# Fitting a minibinder to citrate lyase subunit beta

A surface that mixes oily and polar side chains poses a chemical problem: a binder must cover the oily ones while compensating any polar group it takes away from water. This site on citrate lyase subunit beta, from Gammaproteobacteria, is such a surface, with helices and a loop that place leucines among glutamines, threonines and charged residues.

Target sequence: MINLHIHPALLFTPGNKPSLFQKAREVEASAIIIDLEDSVPKSEKQLARDNAVHYLSKKDSNTTANIIRINHLTSNEGLKDILAITTVKLQIDAVLYPKTESPNDIQQLNELLSQTYEDLAIIALIETANGTINIHNIVKNSPQKLQALMFGAADYANELNCDNSINALSSARSKIVEASATKNLACYDSPYFDFNNEDGLLKELNTVKAMGFNGKAAIHPKQISAIKSSFKPTQEEYEKAEKIVEIYNNSKGKACQYQGEMIDVPVYSKAKQIITIFNKLN

Starting 70-residue minibinder: SSDSEDNIELDVDLDAIRENFRYARRELGFDQKEMIDLFRATRKELGLGPKHLSNIASVLEVLIDVLEEN

Co-folded model of the target and the binder:
């Protein structure tokens, strides 16, 4: 099963525009998200399915993971997506499931996929008020194949009739991060839609990193470098983490500190995680 | 690549499955989530598993056809 904690930058790519699929590899996105859902008009969903199957049939080695966003299973388009990706085994690392509102949503999806795929991860897209209200139940009672949560800010704000600002949506973001932490799930923020505004993207990245997100979706290849850099531990953070681990290991369970701050089990565990992520990303 | 050689095709009565799905949809009023559960139960009753992907696909096609009917 893919480790989504080391895949911070996920590039949404419309499934009906296959000429863009290679761009995710060129900009070294952590994953491509081939979209069959909201970026694809209903009249082109079969074309998008065919394009996705063709691309995902290729057995090549590359570092960009393959994610597919399917349509919701309460729609026939979602069942056609399942048919397309389960008839033969494809090179898919994860499925992104839109409008997740219950553990049963994930259970049904998992059981439709499990005959073809043994180790396929599921990412739950939380983008409705019901999904946010039910989020702890979703994480607690979903199958182990649920490996990440993603926030869908645009759909969420539209349902609430509020704006898409960081302040207006801060409560939803905090709930999603909190829920993800209970099972050590990866946690992805929504895309920044003003893709010509790099300063705005950097501000949002700093905020959502501080909130506890592990990565972010992108809607344009130019956003990938900034997203990867924001979620990558700095050399300074890595060196601090190495020092914390060294001091803790040498303490042999006695009280210890670094720079006036106590090193306890949570601080030690976080430092070890930082070292692991740094070494995987560098 | 010979992954298709692992696929076993059983003889399943797709017409009977279609009529059962129609009955559940039209007469019992199953919504789409309940119809998906019926598909899963049908797959299990027929003994369809990882070696029967073509049978599973055929039954899923029947489900989609029934759901697209008026």

The binder meets the site with its third and fourth helices. All structures and changes in binding here are predictions, not measurements. Each mutant is built on and compared with the reference, the best design so far.

## 1. Phe39 to Tyr

Q: The binder's Phe39 rests against the target's Leu112. What happens when it gains a hydroxyl as Tyr?

A: Predicted binding is unchanged, and Phe stays. Tyr keeps the Leu112 contact, suggesting that either ring serves. Elsewhere, the binder's Gln32 loses a hydrogen bond to the target's Thr74 backbone, and its Arg43 stops packing against the target's Gln115.

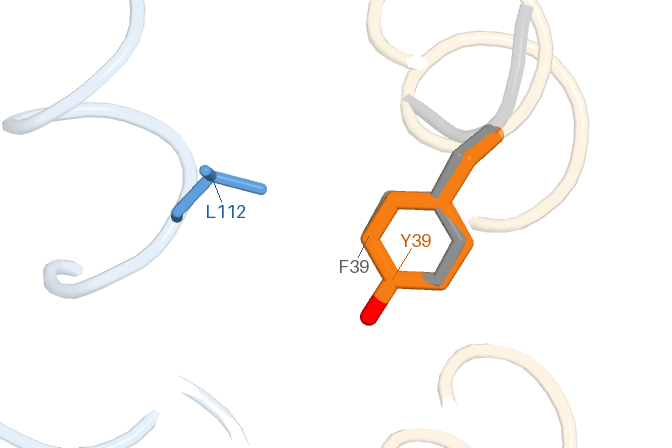
Phe39 to Tyr beside Leu112, with the old side chain gray, the new one orange and target residues blue. Throughout, dashed lines are the polar contacts of just the one model drawn; only those that persist from model to model count as bonds in the text.

## 2. Lys33 to Ser

Q: Lys33 touches the target's Thr74, forms a salt bridge with Asp105 and hydrogen-bonds through its backbone to Gln108. How does Ser compare?

A: Predicted binding is improved, and this mutant becomes the reference. Ser gives up Thr74 and Asp105 but adds a side-chain hydrogen bond to Gln108, while the binder's Ala57 gains contact with the target's Thr87. A short polar group may be cheaper to hold in place than a flexible lysine.

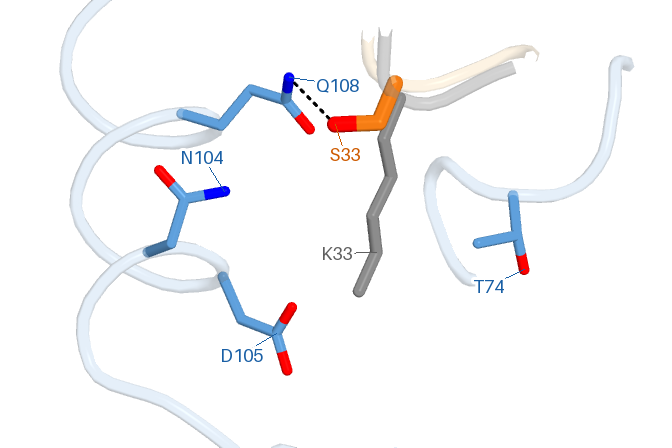
Lys33 to Ser, with the target's Thr74, Asn104, Asp105 and Gln108.

## 3. Glu9 to Val

Q: Glu9 lies in a binder loop with no lasting target contact. Does changing it to Val matter?

A: The substitution is predicted to be neutral and is not kept. Val makes no steady contact either, which probably explains the indifference.

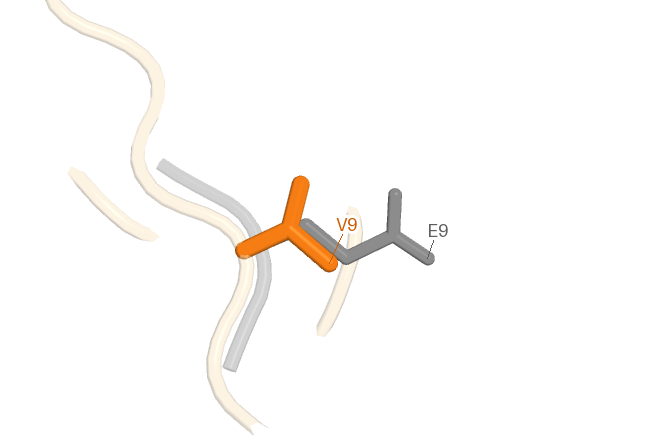
Glu9 to Val, with no target residue near enough to draw.

## 4. Gln32 to Asn, Asp37 to Pro, Phe39 to Gly, Leu48 to Phe

Q: Gln32 hydrogen-bonds to the target's backbone at Leu73 and Ser75, Asp37 bonds to Gln108, Phe39 covers Leu112, and Leu48 grazes Gln115. What follows from changing all four?

A: Predicted binding is greatly reduced, and the model cannot place the binder reliably. Pro and Gly both tend to destabilize helices, so the third helix may suffer, though no single substitution can be blamed.

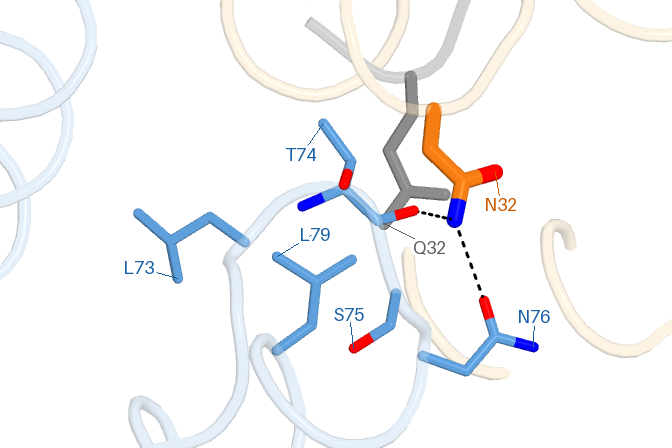
Gln32 to Asn, with the target's Leu73, Thr74, Ser75, Asn76 and Leu79.

## 5. Ala57 to Phe

Q: Ala57, on the fourth helix, sits against the target's Thr87. What does Phe do here?

A: This mutant is far inferior by the score and has no dependable docked structure. The likely reason is crowding, with a large ring replacing a methyl group that already reaches the target.

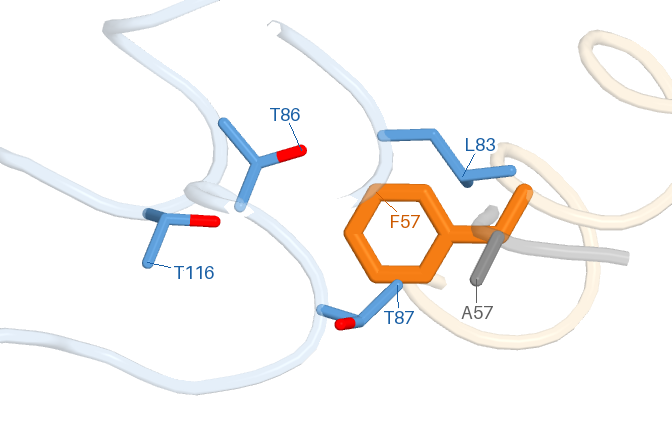
Ala57 to Phe, with the target's Leu83, Thr86, Thr87 and Thr116.

## 6. Gln32 to Trp

Q: Besides its two hydrogen bonds to the target's loop backbone, Gln32 leans on Thr74. How does Trp fare?

A: Predicted binding is reduced. Trp spreads over the target's Thr74, Ser75, Asn76 and Leu79, but both hydrogen bonds disappear. Elsewhere, the binder's Leu63 packs against Leu79 and its Ala57 leaves Thr87. Broader contact apparently cannot replace a polar fit to the backbone.

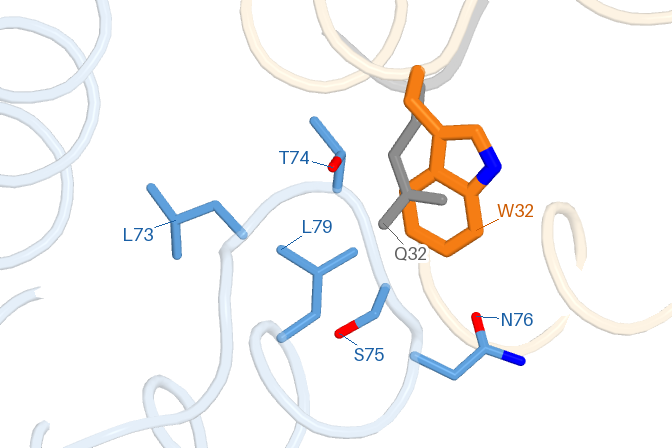
Gln32 to Trp, with the target's Leu73 through Asn76 and Leu79.

## 7. Asp37 to Glu, Leu48 to Phe, Ile56 to Met, Ile64 to Thr

Q: Asp37 bonds to the target's Gln108, Leu48 skims Gln115, Ile56 rests on Gln115, and Ile64 spans Leu79, Lys80 and Leu83. How do these substitutions work together?

A: The set is predicted to be strongly deleterious, and the binding arrangement becomes uncertain. Putting polar Thr against two target leucines is one plausible cause, but its effect is not isolated.

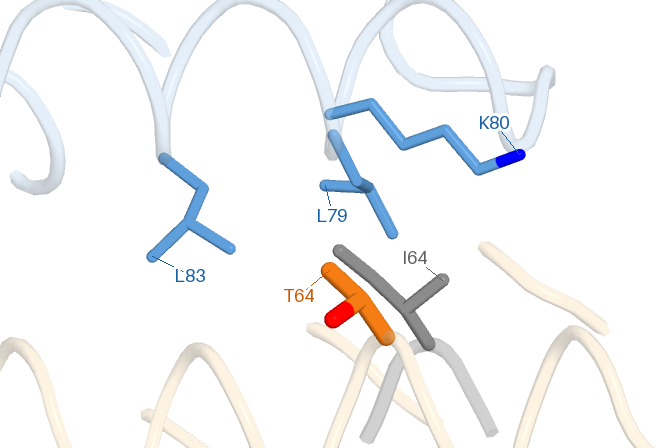
Ile64 to Thr, with the target's Leu79, Lys80 and Leu83.

## 8. Ser1 to Trp, Arg40 to His, Gly49 to Ser, Ala57 to Leu

Q: Ser1 and Gly49 just brush the target's Lys89 and Gln115, respectively. Arg40 forms a salt bridge with Glu111, and Ala57 meets Thr87. What does this combination do?

A: Predicted binding is sharply reduced. His40 lies against the target's Glu111 and Leu112 without the salt bridge, Leu57 reaches Leu83, Thr86 and Thr87, and Trp1 and Ser49 make no stable contact.

The binder's Ile36, Arg43 and Leu53 each lose a contact. Bulk at position 57 may push the helices out of place, consistent with mutant 5, although the other substitutions could contribute.

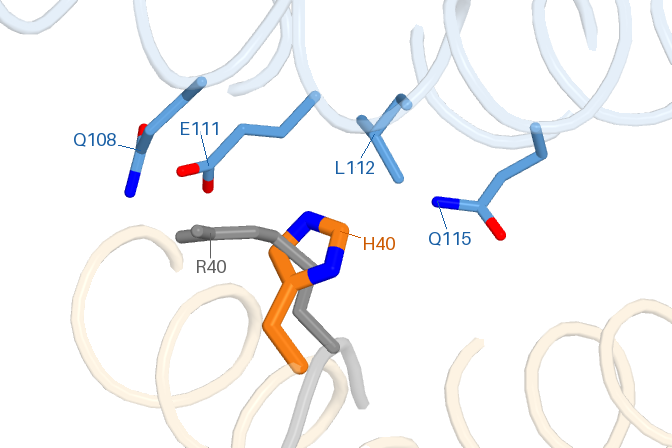
Arg40 to His, with the target's Gln108, Glu111, Leu112 and Gln115.

## 9. Gln32 to Arg

Q: Gln32 uses its amide to bond to the target's Leu73 and Ser75 backbone. What about Arg, another hydrogen-bond donor?

A: The mutant is inferior by the score. Arg bonds instead to the Thr74 backbone and to Asn76, and packs against Thr74 and Ser75. Like Trp, it loses the original pair of bonds, suggesting that this loop suits the reach and geometry of Gln.

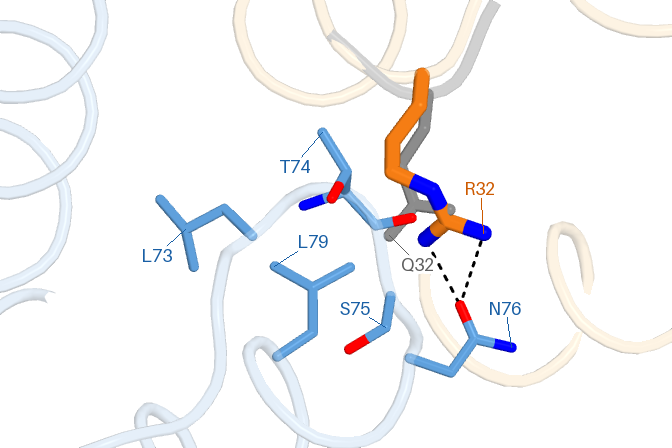
Gln32 to Arg, with the target's Leu73 through Asn76 and Leu79.

## 10. Gln32 to His, Ile36 to Phe, Arg43 to Gln, Ile56 to Leu

Q: Gln32 holds the target's loop, and Ile36 nestles among Leu73, Leu79 and Leu112. Arg43 bonds to the Glu111 backbone and, like Ile56, touches Gln115. What comes of replacing them?

A: Predicted binding is heavily reduced, with no trustworthy placement of the binder. His may miss the loop bonds and Phe may crowd the leucines, but these possibilities cannot be separated.

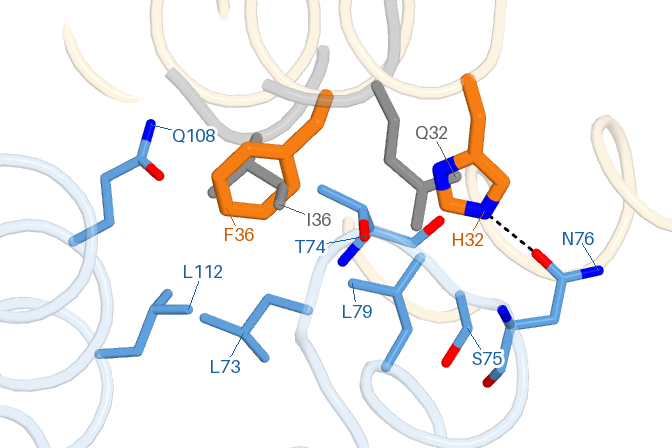
Gln32 to His and Ile36 to Phe, with target residues including Leu73, Ser75, Leu79 and Leu112.

## 11. Ser1 to Ile, Phe39 to Glu, Arg40 to Ala, Pro50 to Lys

Q: Phe39 covers the target's Leu112 and Arg40 pairs with Glu111, while Ser1 lightly meets Lys89 and Pro50 lightly meets Gln115. How does this mutant compare?

A: The combination is predicted to be deleterious. Lys50 gains a backbone hydrogen bond with the target's Gln115 and a salt bridge with Glu118. However, Glu39 and Ala40 hardly reach their old partners, Ile1 has no steady contact, and the binder's Gln32, Arg43 and Leu53 each lose an interaction. Lost packing around Leu112 and Glu111 may outweigh the gains at the edge.

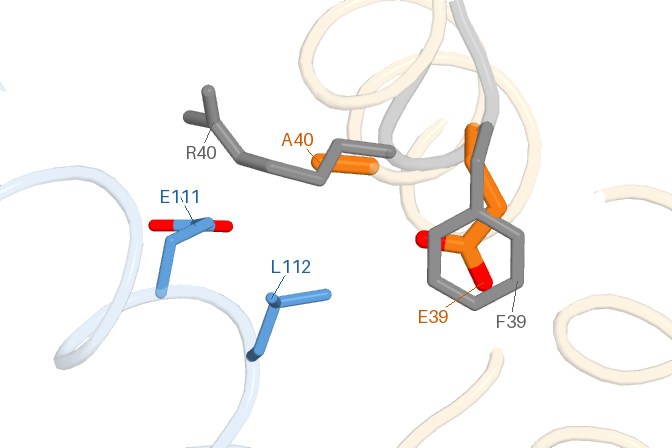
Arg40 to Ala and Phe39 to Glu, with the target's Glu111 and Leu112.

## 12. Gln32 to Asn, Asp37 to His, Phe39 to Lys, Ile56 to Val

Q: These binder residues contact the target's loop, Gln108, Leu112 and Gln115, respectively. What is the effect of the four substitutions?

A: The result is far inferior by the score, and no convincing complex emerges. Asn may be too short for the loop bonds, and charged Lys is a poor chemical match for Leu112, though neither is tested alone.

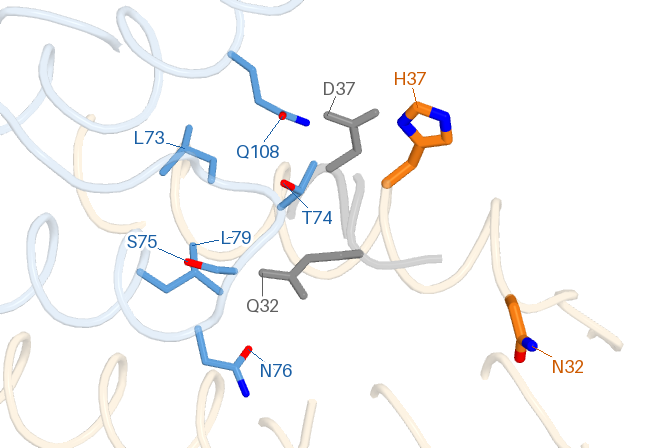
Gln32 to Asn and Asp37 to His, overlaid on the reference pose, with target residues including Leu73, Ser75 and Gln108.

## 13. Glu68 to Asn

Q: Glu68, near the binder's C-terminus, forms a salt bridge with the target's Lys80. What happens with Asn?

A: This single substitution is predicted to be highly deleterious, leaving the binder's position unresolved. Asn is shorter and uncharged, so the salt bridge may be an important anchor for the fourth helix.

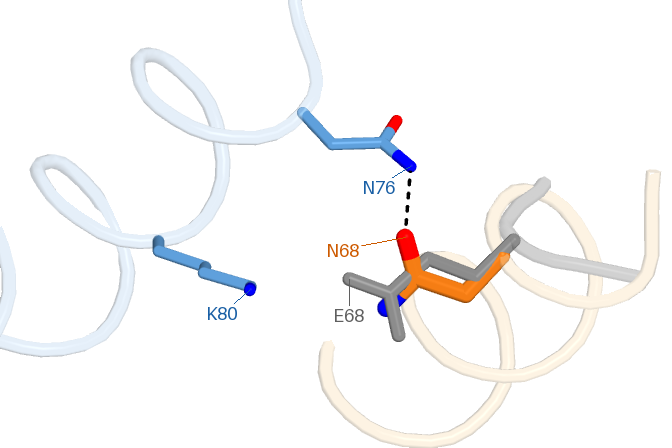
Glu68 to Asn, with the target's Asn76 and Lys80.

## 14. Asp3 to Ser

Q: Asp3, in the first helix, has no persistent target contact. Does Ser make a difference?

A: Predicted binding is essentially unchanged, and the reference keeps Asp. Ser also stays clear of the target, so this charge seems to matter little.

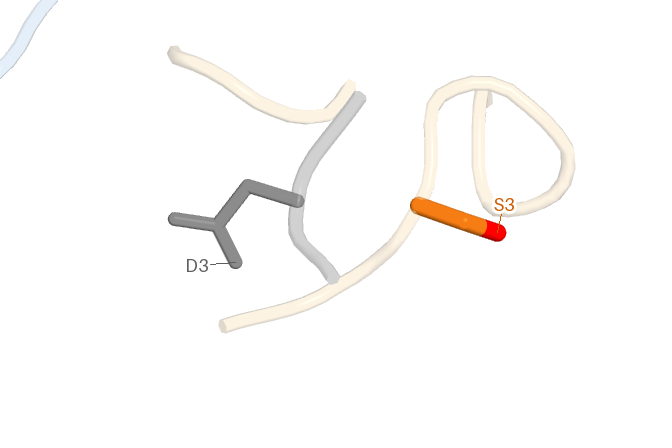
Asp3 to Ser, with the old binder overlaid on the new pose and no target residue close enough to draw.

## 15. Ser33 to Asn, Ile36 to Leu, Leu53 to Glu, Leu63 to Ala

Q: Ser33 bonds to the target's Gln108, Ile36 touches three leucines, Leu53 lies against Gln115 and Thr116, and Leu63 grazes Leu79. Where do these changes lead?

A: Predicted binding is much reduced, and the docking is unreliable. Reshaping position 36 or charging position 53 could disturb the packing, but the cause remains open.

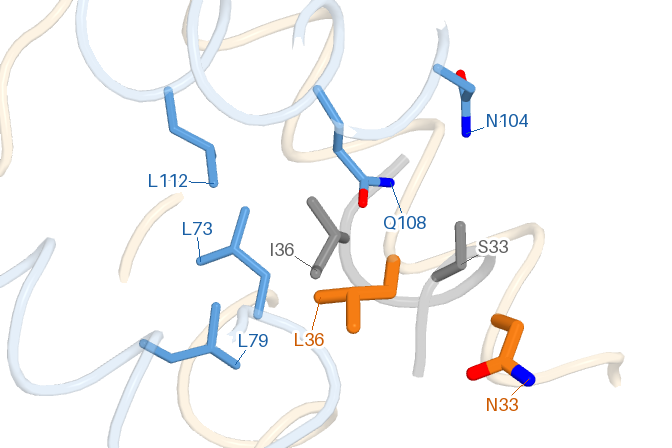
Ile36 to Leu and Ser33 to Asn, overlaid on the reference pose, with the target's Leu73, Leu79, Asn104, Gln108 and Leu112.

## 16. Asn7 to Asp, Asp37 to Asn, Arg40 to Leu, Arg43 to Ile

Q: Asn7 has no steady contact, and Asp37 bonds to the target's Gln108. Arg40 pairs with Glu111, while Arg43 bonds to the Glu111 backbone and touches Gln115. What does this set do?

A: It is predicted to be beneficial and becomes the reference. Asn37 keeps the Gln108 bond, Leu40 packs against Glu111 and Leu112, Ile43 rests on Gln115, and Asp7 stays free of the target.

Nonpolar packing may more than repay the arginines' lost polar bonds. His40 reaches the same target residues in mutant 8, however, so those contacts guarantee nothing, and the credit belongs to the whole set.

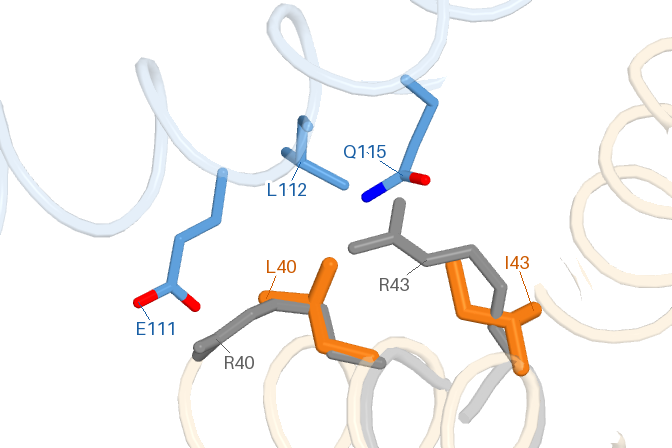
Arg40 to Leu and Arg43 to Ile, with the target's Glu111, Leu112 and Gln115.

## What this target wants

The best design combines Lys33 to Ser with the four substitutions of mutant 16. It is far superior to the start by the score, and its interface is confidently modelled.

Final sequence: SSDSEDDIELDVDLDAIRENFRYARRELGFDQSEMINLFLATIKELGLGPKHLSNIASVLEVLIDVLEEN

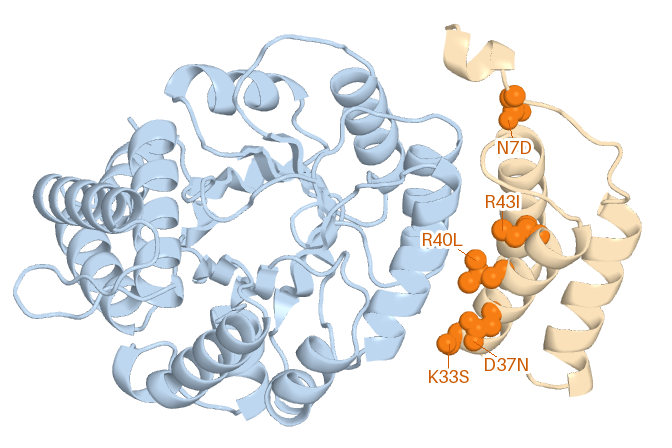
The final complex, with the target pale blue, the binder pale orange and side chains that differ from the start as orange spheres.

The predictions favor a nonpolar center. The binder's Ile36, Phe39 (or Tyr) and Leu40 gather around the target's Leu112, while Leu60 and Ile64 cover its Ile82, Leu83 and Leu79. Binder residues Ile43, Leu53 and Ile56 lie against the target's Gln115. Most of this packing is never varied one residue at a time, so individual preferences are less certain.

Around that center, the predictions favor specific polar partners: Gln32 for the target's loop backbone, Ser33 and Asn37 for its Gln108, and acidic Glu68 for its Lys80. Position 57 appears to need a small side chain.

They argue against bulk at 57, Trp or Arg at 32 and losing the acid at 68, and more tentatively against charge at 39 or helix breakers in the third helix. The binder's salt bridges to the target's Asp105 and Glu111 appear dispensable.